Interviewer: This site is mostly loops, where exposed backbone and charged side chains border greasy patches. A binder must cover the grease while satisfying the polar groups. The target is a ricin B lectin domain-containing protein from Candolleomyces.

Target sequence: MALVVGKKIITNVQHFNRVADLEGSAVNAPIIGFKRHGQANQIFNFEPTENTQVKISIRVGNQDVYVASVDPSAGAPLRGVDGGVFSLYTVHQRPGEVFKISIESGGRDLFWTLENDAEKTRVTLQPENGGANQLWAPEAV

Starting minibinder, 79 residues: QLFEEYSPAARSPLLVVRYLLREYGDQFKDNPKFQELRRLFEEMGGEDFYDENEEDYDYVVDDDNFLKFFIQRLKKIKQ

The two are predicted to dock like this:
């Protein structure tokens, strides 16, 4: 069951000086780790679906783009795409008001991961590693 | 500062910290960030609360950043 719903700024737990950010507030841009400023490209809307999964969108100008990975694989980036394209994500609540985000690919789960705290490091899909770089903390907007 | 005075959202990080202090206390007793986290938890009244329905947490502490994250979280809650 998805427990994270609505508009959130999401902070990486391992690299807690970074939030998820649609780079440059641009269509087709990667999701990166960036310094928190709270503008629209850092506000992720977790939209529930009938299947207990979520669509995740960001406002770009007068439209919403959806976080997608067309061919998800280990190391794949996430992008904010238009044209009605989206991916379905599973949100995994964890103790301490943190969560993980996964997508199934090839019979396995791949998790939103921030590998380091360098500015503009891409958020990528990785197998579960048990680490805090796959944990995110929500801030309601 | 009583445990019951915190919101459910604020109590959740406190319960994780209690777990970490219990499970990793001997292992990290000389780690300065662990000592800071313990001090902060005690200052917030953490020694006085009880939870009979504690779940099995599977968090592993393998570097200071997880501790630093919870230190920041507790400081914000304390304000």
């Amino acid at each position: 069951m998805a427990l994270v719903v609505g508009k959130k700024i999401i902070t990486n737990v391992q690299h807690f000086n970074r939030v998820a950010d649609l780079e440059g507030s641009a269509v087709n841009a990667p999701i990166i780790g960036f310094k928190r400023h709270g503008q629209a490209n850092q506000i992720f809307n977790f939209e529930p679906t009938e299947n207990t999964q979520v669509k995740i969108s960001i406002r770009v100008g007068n439209q919403d783009v959806y976080v997608a990975s067309v061919d998800p694989s280990a190391g794949a980036p996430l992008r904010g795409v238009d044209g009605g394209v989206f991916s379905l994500y599973t949100v995994h609540q964890r103790p301490g008001e943190v969560f993980k985000i996964s997508i199934e690919s090839g019979g396995r789960d791949l998790f939103w991961t921030l590998e380091n705290d360098a500015e503009k490091t891409r958020v990528t899909l990785q197998p579960e590693n048990g680490g805090a770089n796959q944990l995110w903390a929500p801030e309601a907007v | 500062q009583l445990f019951e005075e915190y919101s459910p959202a604020a109590r959740s990080p406190l319960l994780v910290v209690r777990y970490l202090l219990r499970e990793y206390g001997d292992q990290f007793k000389d780690n300065p960030k662990f000592q800071e986290l313990r001090r902060l938890f005690e200052e917030m009244g953490g020694e006085d609360f009880y939870d009979e329905n504690e779940e099995d947490y599977d968090y592993v502490v393998d570097d200071d950043n997880f501790l630093k994250f919870f230190i920041q979280r507790l400081k914000k809650i304390k304000q």

Designer: Every structure and outcome here comes from prediction, not experiment. Each candidate is compared with the reference, the best design so far.

Interviewer: Should I expect Val16Met with Phe66Val to leave binding intact, or change it?

Designer: Change it, much for the worse, in the prediction. Binder Val16, in helix 1, rests on target Pro95, while Phe66, in helix 3, covers target Val13 and Ala132. The candidate has no reliable placement. Methionine may crowd its spot, or valine may leave a gap.

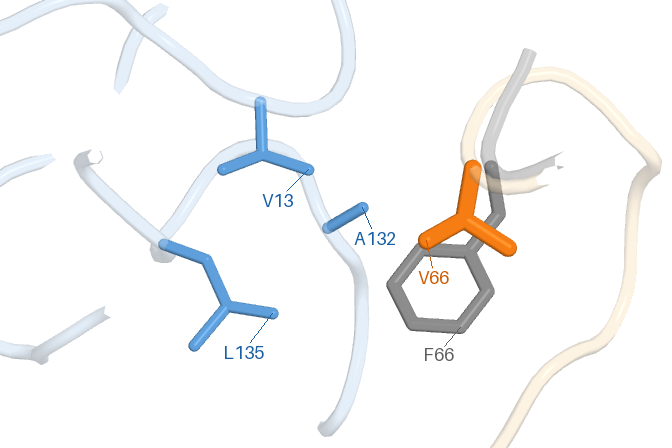
Phe66Val beside target Val13, Ala132 and Leu135, with the old side chain gray, the new one orange and target residues blue. Dashes in these pictures mark polar contacts in a single prediction; some don't hold up in repeat predictions, and the text doesn't count them.

Interviewer: Weaker or stronger: the binder with Pro13Asn and Arg73Gln?

Designer: Far weaker, as modelled, with no dependable pose. Binder Pro13 lies against target Gly96 and Glu97, which Arg73 only grazes. Glutamine removes a positive charge near that glutamate, but either change could be responsible.

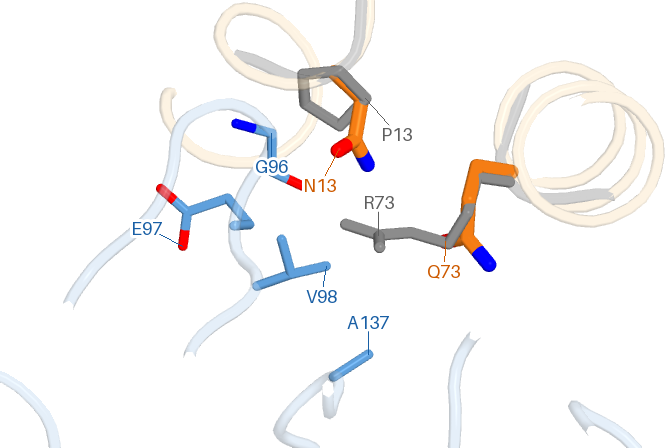
Arg73Gln and Pro13Asn, overlaid on the earlier pose, near target Gly96, Glu97, Val98 and Ala137.

Interviewer: Is the Tyr57Gln, Phe69Met candidate predicted to strengthen or weaken binding?

Designer: To weaken it greatly. The binder's loop residue Tyr57 leans on target Pro95, and its Phe69 nestles among target Val13, Phe16, Val98 and Ala137. The new pose is uncertain; flexible chains probably replace those flat rings poorly.

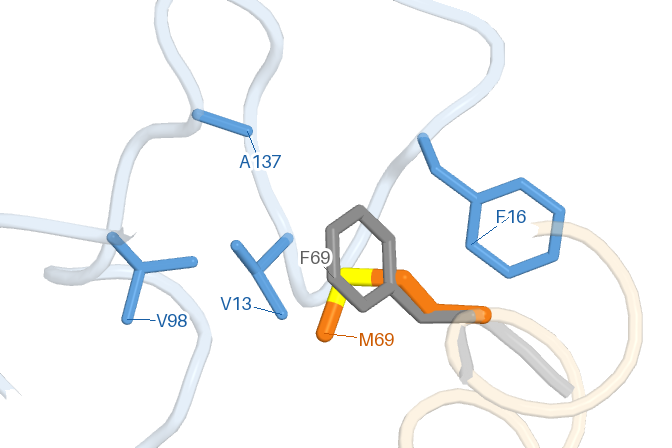
Phe69Met, overlaid on the earlier pose, near target Val13, Phe16, Val98 and Ala137.

Interviewer: Do Tyr59Phe and Asn65Gln leave binding intact?

Designer: No, predicted binding falls sharply, and the placement becomes unclear. Binder Tyr59 and Asn65 hydrogen-bond to the backbone of target Pro95 and Gln14, respectively. Phenylalanine lacks the hydroxyl and glutamine moves the amide outward, so both bonds may suffer.

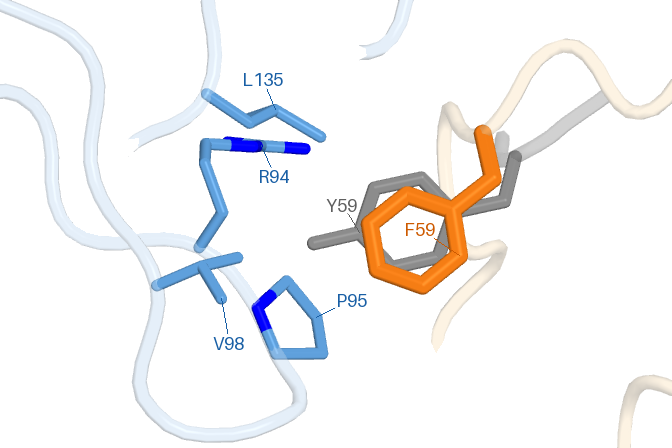
Tyr59Phe near target Arg94, Pro95, Val98 and Leu135.

Interviewer: Weaker or stronger with Leu2Ser and Asp62Glu?

Designer: Stronger, by prediction, so this becomes the reference. Neither loop position touches the target steadily, before or after. Elsewhere, binder Val60 gains contact and a backbone-to-backbone hydrogen bond with target Gly130, and Phe66 reaches target Leu135. The contacts don't reveal how the changes cause that.

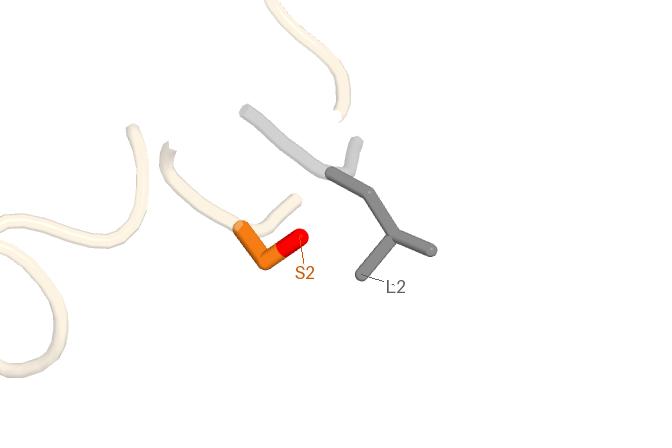
Leu2Ser, with no target residue close enough to draw.

Interviewer: Are Pro13Asn and Gln72Tyr predicted to strengthen or weaken binding?

Designer: To strengthen it, and both carry forward into the reference. Binder Asn13 still touches target Gly96 and hydrogen-bonds to Glu97, which proline's side chain cannot do. Binder Ala9 and Arg73 also settle against Glu97, though Val16 leaves Gly96, and Tyr72 loses glutamine's contact with target Phe16. Asparagine is evidently acceptable here, casting suspicion on Arg73Gln earlier.

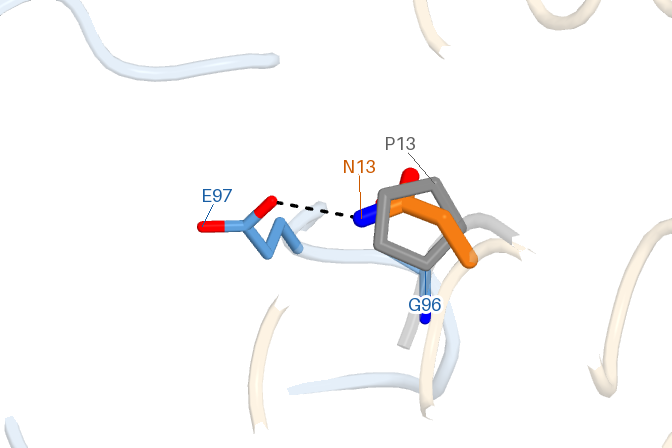
Pro13Asn beside target Gly96 and Glu97.

Interviewer: Should I expect Asn13Ser with Tyr59Met to change binding?

Designer: Yes, much for the worse, with no trustworthy pose predicted. Serine may be too short to inherit asparagine's bond to target Glu97. Methionine is greasy enough for target Leu135, but cannot replace tyrosine's bond to Pro95.

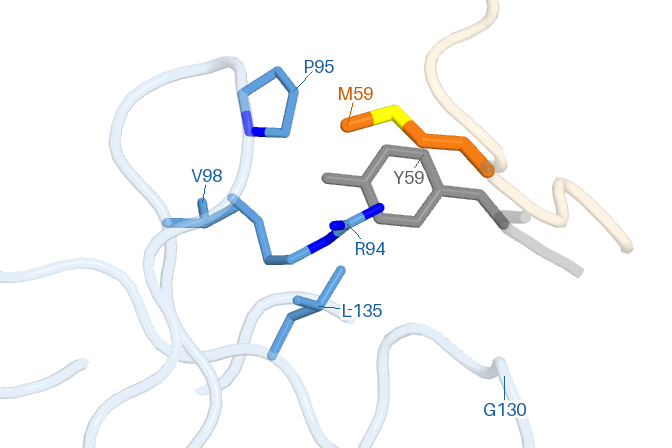
Tyr59Met near target Arg94, Pro95, Val98, Gly130 and Leu135.

Interviewer: Weaker or stronger with Ala9Arg and Asn65Asp?

Designer: Much weaker in the model, although binder Arg9 adds a salt bridge to target Glu97. Asp65 loses the bond to target Gln14's backbone and the contact with Phe16, and binder Asp63 loses its own bond to Gln14. Aspartate lacks asparagine's hydrogen-bond donor, a plausible cause.

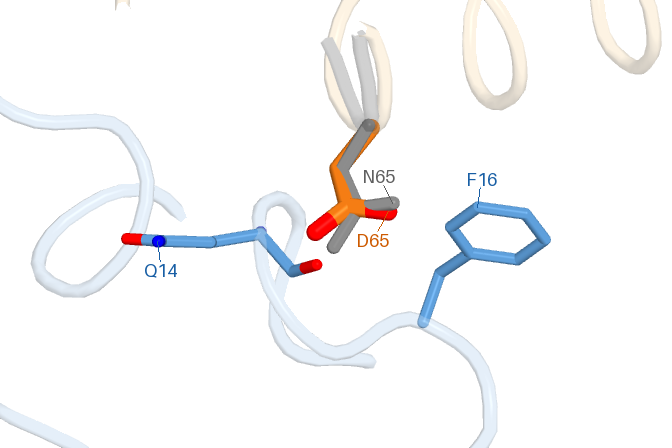
Asn65Asp beside target Gln14 and Phe16.

Interviewer: Which way does the prediction go for Phe66Leu with Phe69Leu?

Designer: Toward far weaker binding, without a settled pose. These binder rings cover the target's hydrophobic patch around Val13. Leucine is also greasy but smaller, so size and shape seem to matter.

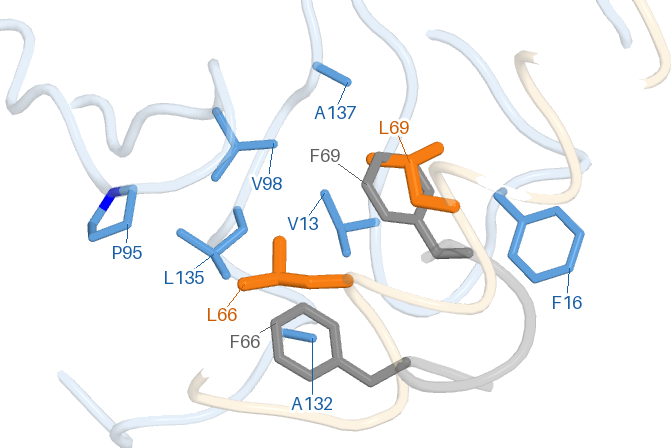
Phe69Leu and Phe66Leu near target Val13, Phe16, Pro95, Val98, Ala132, Leu135 and Ala137.

Interviewer: Do Ser12Tyr and Tyr59Asp leave binding intact?

Designer: No, it is predicted to be far worse, and the pose is unreliable. Binder Ser12 hydrogen-bonds to target Gly96's backbone, where tyrosine may not fit. Asp59 would bring a charge toward greasy target Leu135 and give up the bond to Pro95.

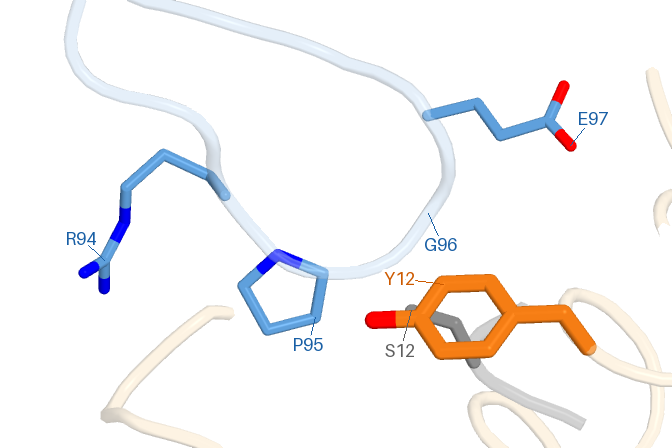
Ser12Tyr near target Arg94, Pro95, Gly96 and Glu97.

Interviewer: Weaker or stronger with Phe66Leu and Arg73Pro?

Designer: Far weaker, as computed, with no clear placement. In the reference, binder Arg73 forms a salt bridge with target Glu97 and hydrogen-bonds to the Gly96 and Glu97 backbone. Proline can do neither and may distort helix 3, while leucine again shrinks the cover over target Val13.

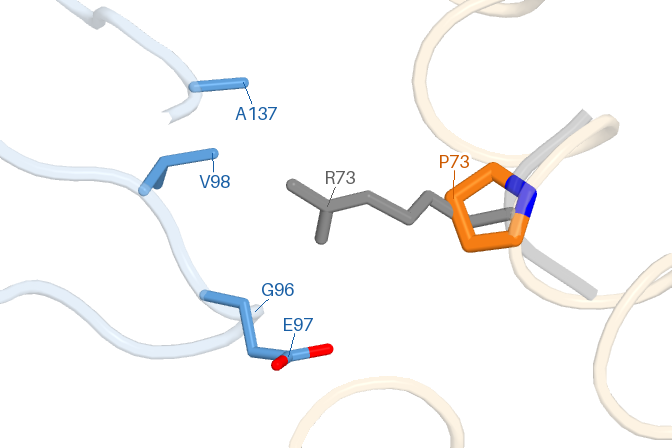
Arg73Pro, overlaid on the earlier pose, near target Gly96, Glu97, Val98 and Ala137.

Interviewer: Are Ser12Arg and Asn13Ile predicted to strengthen or weaken binding?

Designer: To weaken it greatly. Binder Arg12 trades the bond to target Gly96 for a salt bridge with Glu97, and Ile13 touches both without hydrogen-bonding. Binder Val60 also leaves target Gly130. Added contacts, including binder Tyr59 against target Pro95, apparently don't compensate.

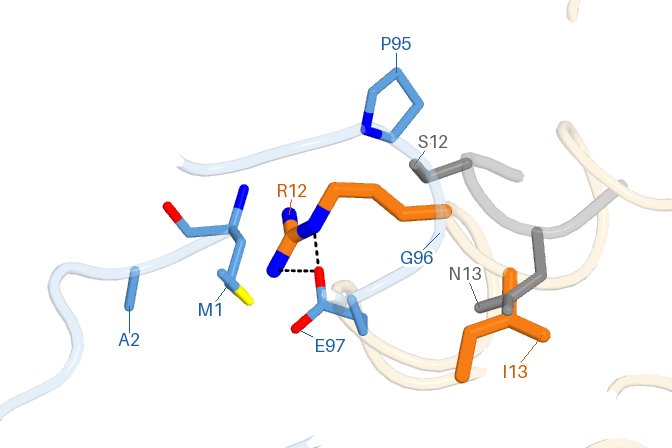
Ser12Arg and Asn13Ile near target Met1, Ala2, Pro95, Gly96 and Glu97.

Interviewer: Should I expect Tyr59His with Phe69Asp to change binding?

Designer: Yes, the predicted loss is large and the pose doubtful. Histidine may fall short of target Pro95's backbone, and aspartate would put a charge in the hydrophobic patch, which is usually costly.

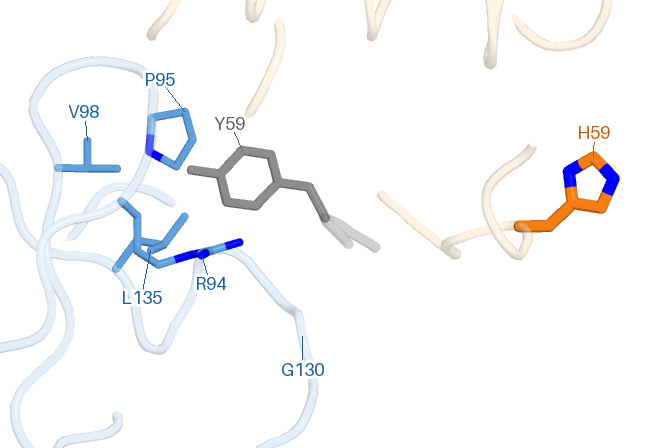
Tyr59His, overlaid on the earlier pose, near target Arg94, Pro95, Val98, Gly130 and Leu135.

Interviewer: Weaker or stronger with Tyr57Arg and Arg73Met?

Designer: Predicted much weaker, with no firm placement. The first change removes the ring against target Pro95. The second keeps a long chain but drops the charge and donors that suit target Glu97.

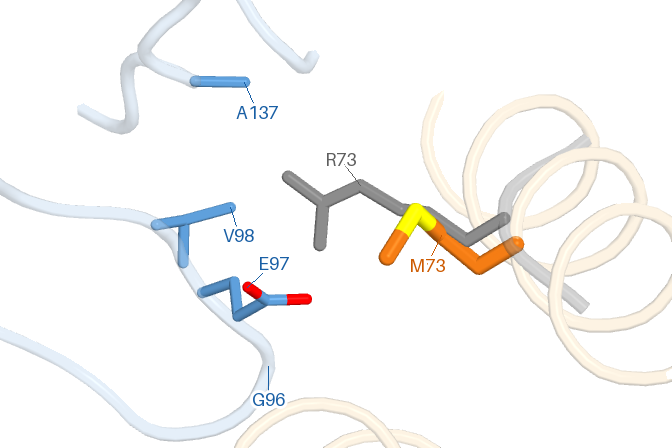
Arg73Met, overlaid on the earlier pose, near target Gly96, Glu97, Val98 and Ala137.

Interviewer: What is predicted for Asn65Asp with Lys68Glu?

Designer: Far weaker binding. Binder Glu68 touches target Phe16 as lysine does, but Asp65 and Asp63 again lack their bonds to target Gln14, and Val60 leaves target Gly130. The repeat points toward Asn65Asp, without isolating it.

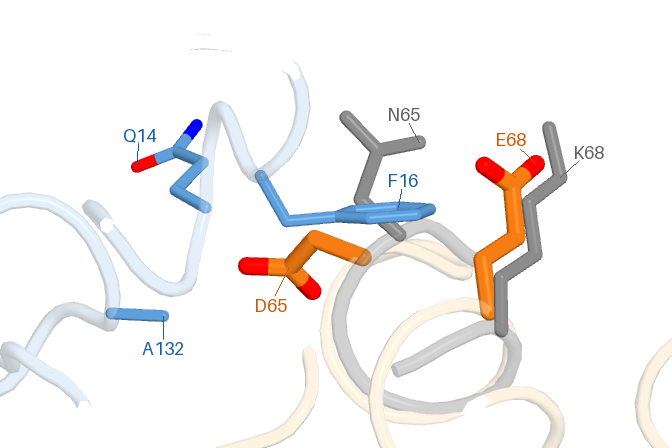
Asn65Asp and Lys68Glu near target Gln14, Phe16 and Ala132.

Interviewer: Do Asn13His and Asn65Ser leave binding intact?

Designer: No, modelled binding drops steeply. Binder His13 bonds to target Gly96's backbone instead of Glu97. Ser65 touches target Gln14 without bonding, perhaps being too short. Binder Val60 and Arg73 also lose their bonds to the backbone of target Gly130 and Glu97, respectively.

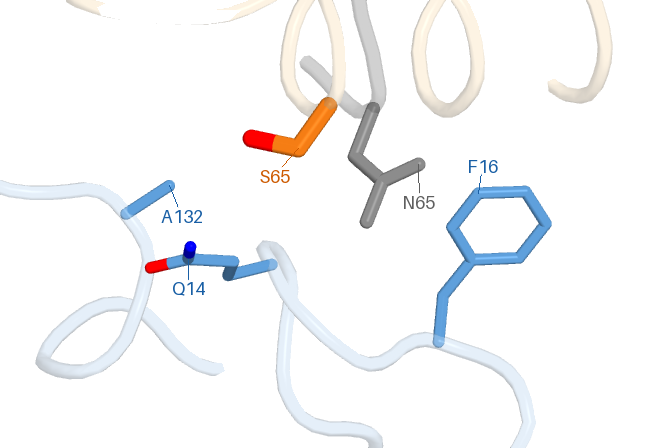
Asn65Ser near target Gln14, Phe16 and Ala132.

Interviewer: Weaker or stronger with Ala9Gln and Asn65Phe?

Designer: Far weaker, by prediction. Binder Gln9 touches target Glu97 as alanine does, but Phe65's ring cannot hydrogen-bond to target Gln14. Binder Tyr72 reaches target Phe16, while Tyr59 shifts from target Leu135 to Pro95 and Val60 leaves Gly130, suggesting a displaced binder loop.

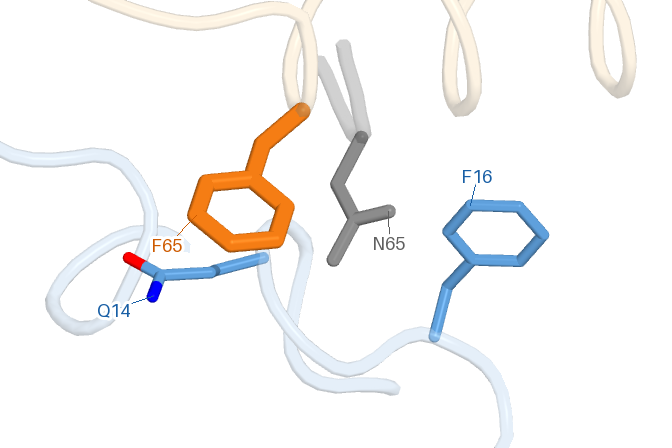
Asn65Phe beside target Gln14 and Phe16.

Interviewer: Are Val60Ala and Arg73Trp predicted to strengthen or weaken binding?

Designer: To weaken it greatly, leaving the pose unresolved. Alanine could keep the backbone bond to target Gly130 but offers less surface. Tryptophan is bulky and cannot form the salt bridge with target Glu97.

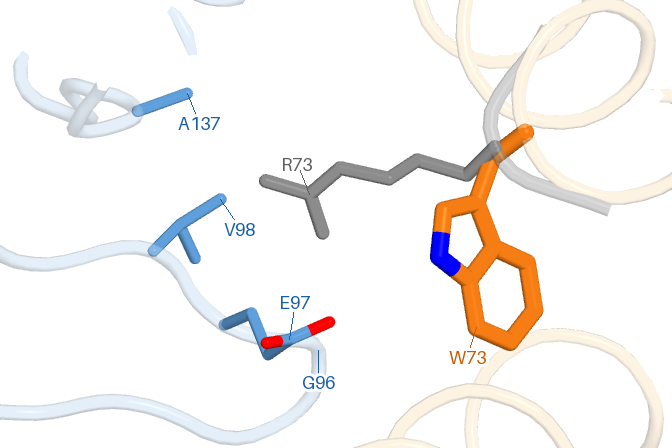
Arg73Trp, overlaid on the earlier pose, near target Gly96, Glu97, Val98 and Ala137.

Interviewer: Which design comes out best?

Designer: The one carrying Leu2Ser, Asp62Glu, Pro13Asn and Gln72Tyr. Its predicted binding is far better than the start's, and its modelled interface is confident.

Its sequence: QSFEEYSPAARSNLLVVRYLLREYGDQFKDNPKFQELRRLFEEMGGEDFYDENEEDYDYVVEDDNFLKFFIYRLKKIKQ

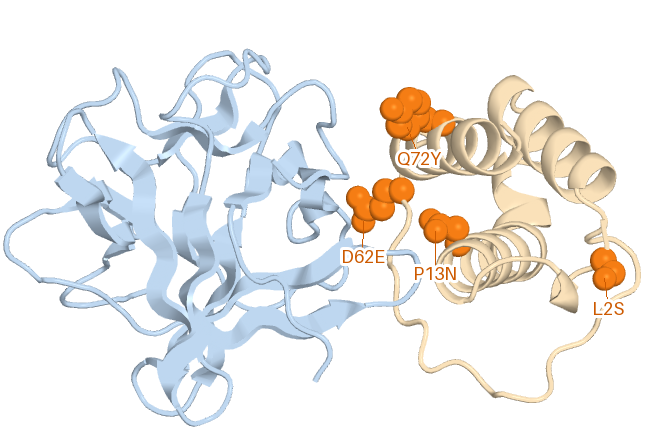
The whole final complex, target pale blue and binder pale orange, with side chains that differ from the start as orange spheres.

Interviewer: What does this target want from a binder?

Designer: The predictions favor aromatic cover bordered by well-placed hydrogen bonds. Binder Phe66 and Phe69 together cover target Val13, Phe16, Val98, Ala132, Leu135 and Ala137. Around the target's loop from Pro95 to Glu97, they favor a ring at binder position 57, tyrosine at 59, small polar Ser12 and Asn13, and positively charged Arg73. Binder Asp58 pairs with target Arg94, Val60 meets target Gly130, and Asn65 and Asp63 hold target Gln14.

The predictions argue against shrinking or charging the phenylalanines, replacing Tyr59, Asn65 or Arg73, and giving up backbone hydrogen bonds for extra salt bridges. Since every change comes paired with another, each single-position preference remains an inference.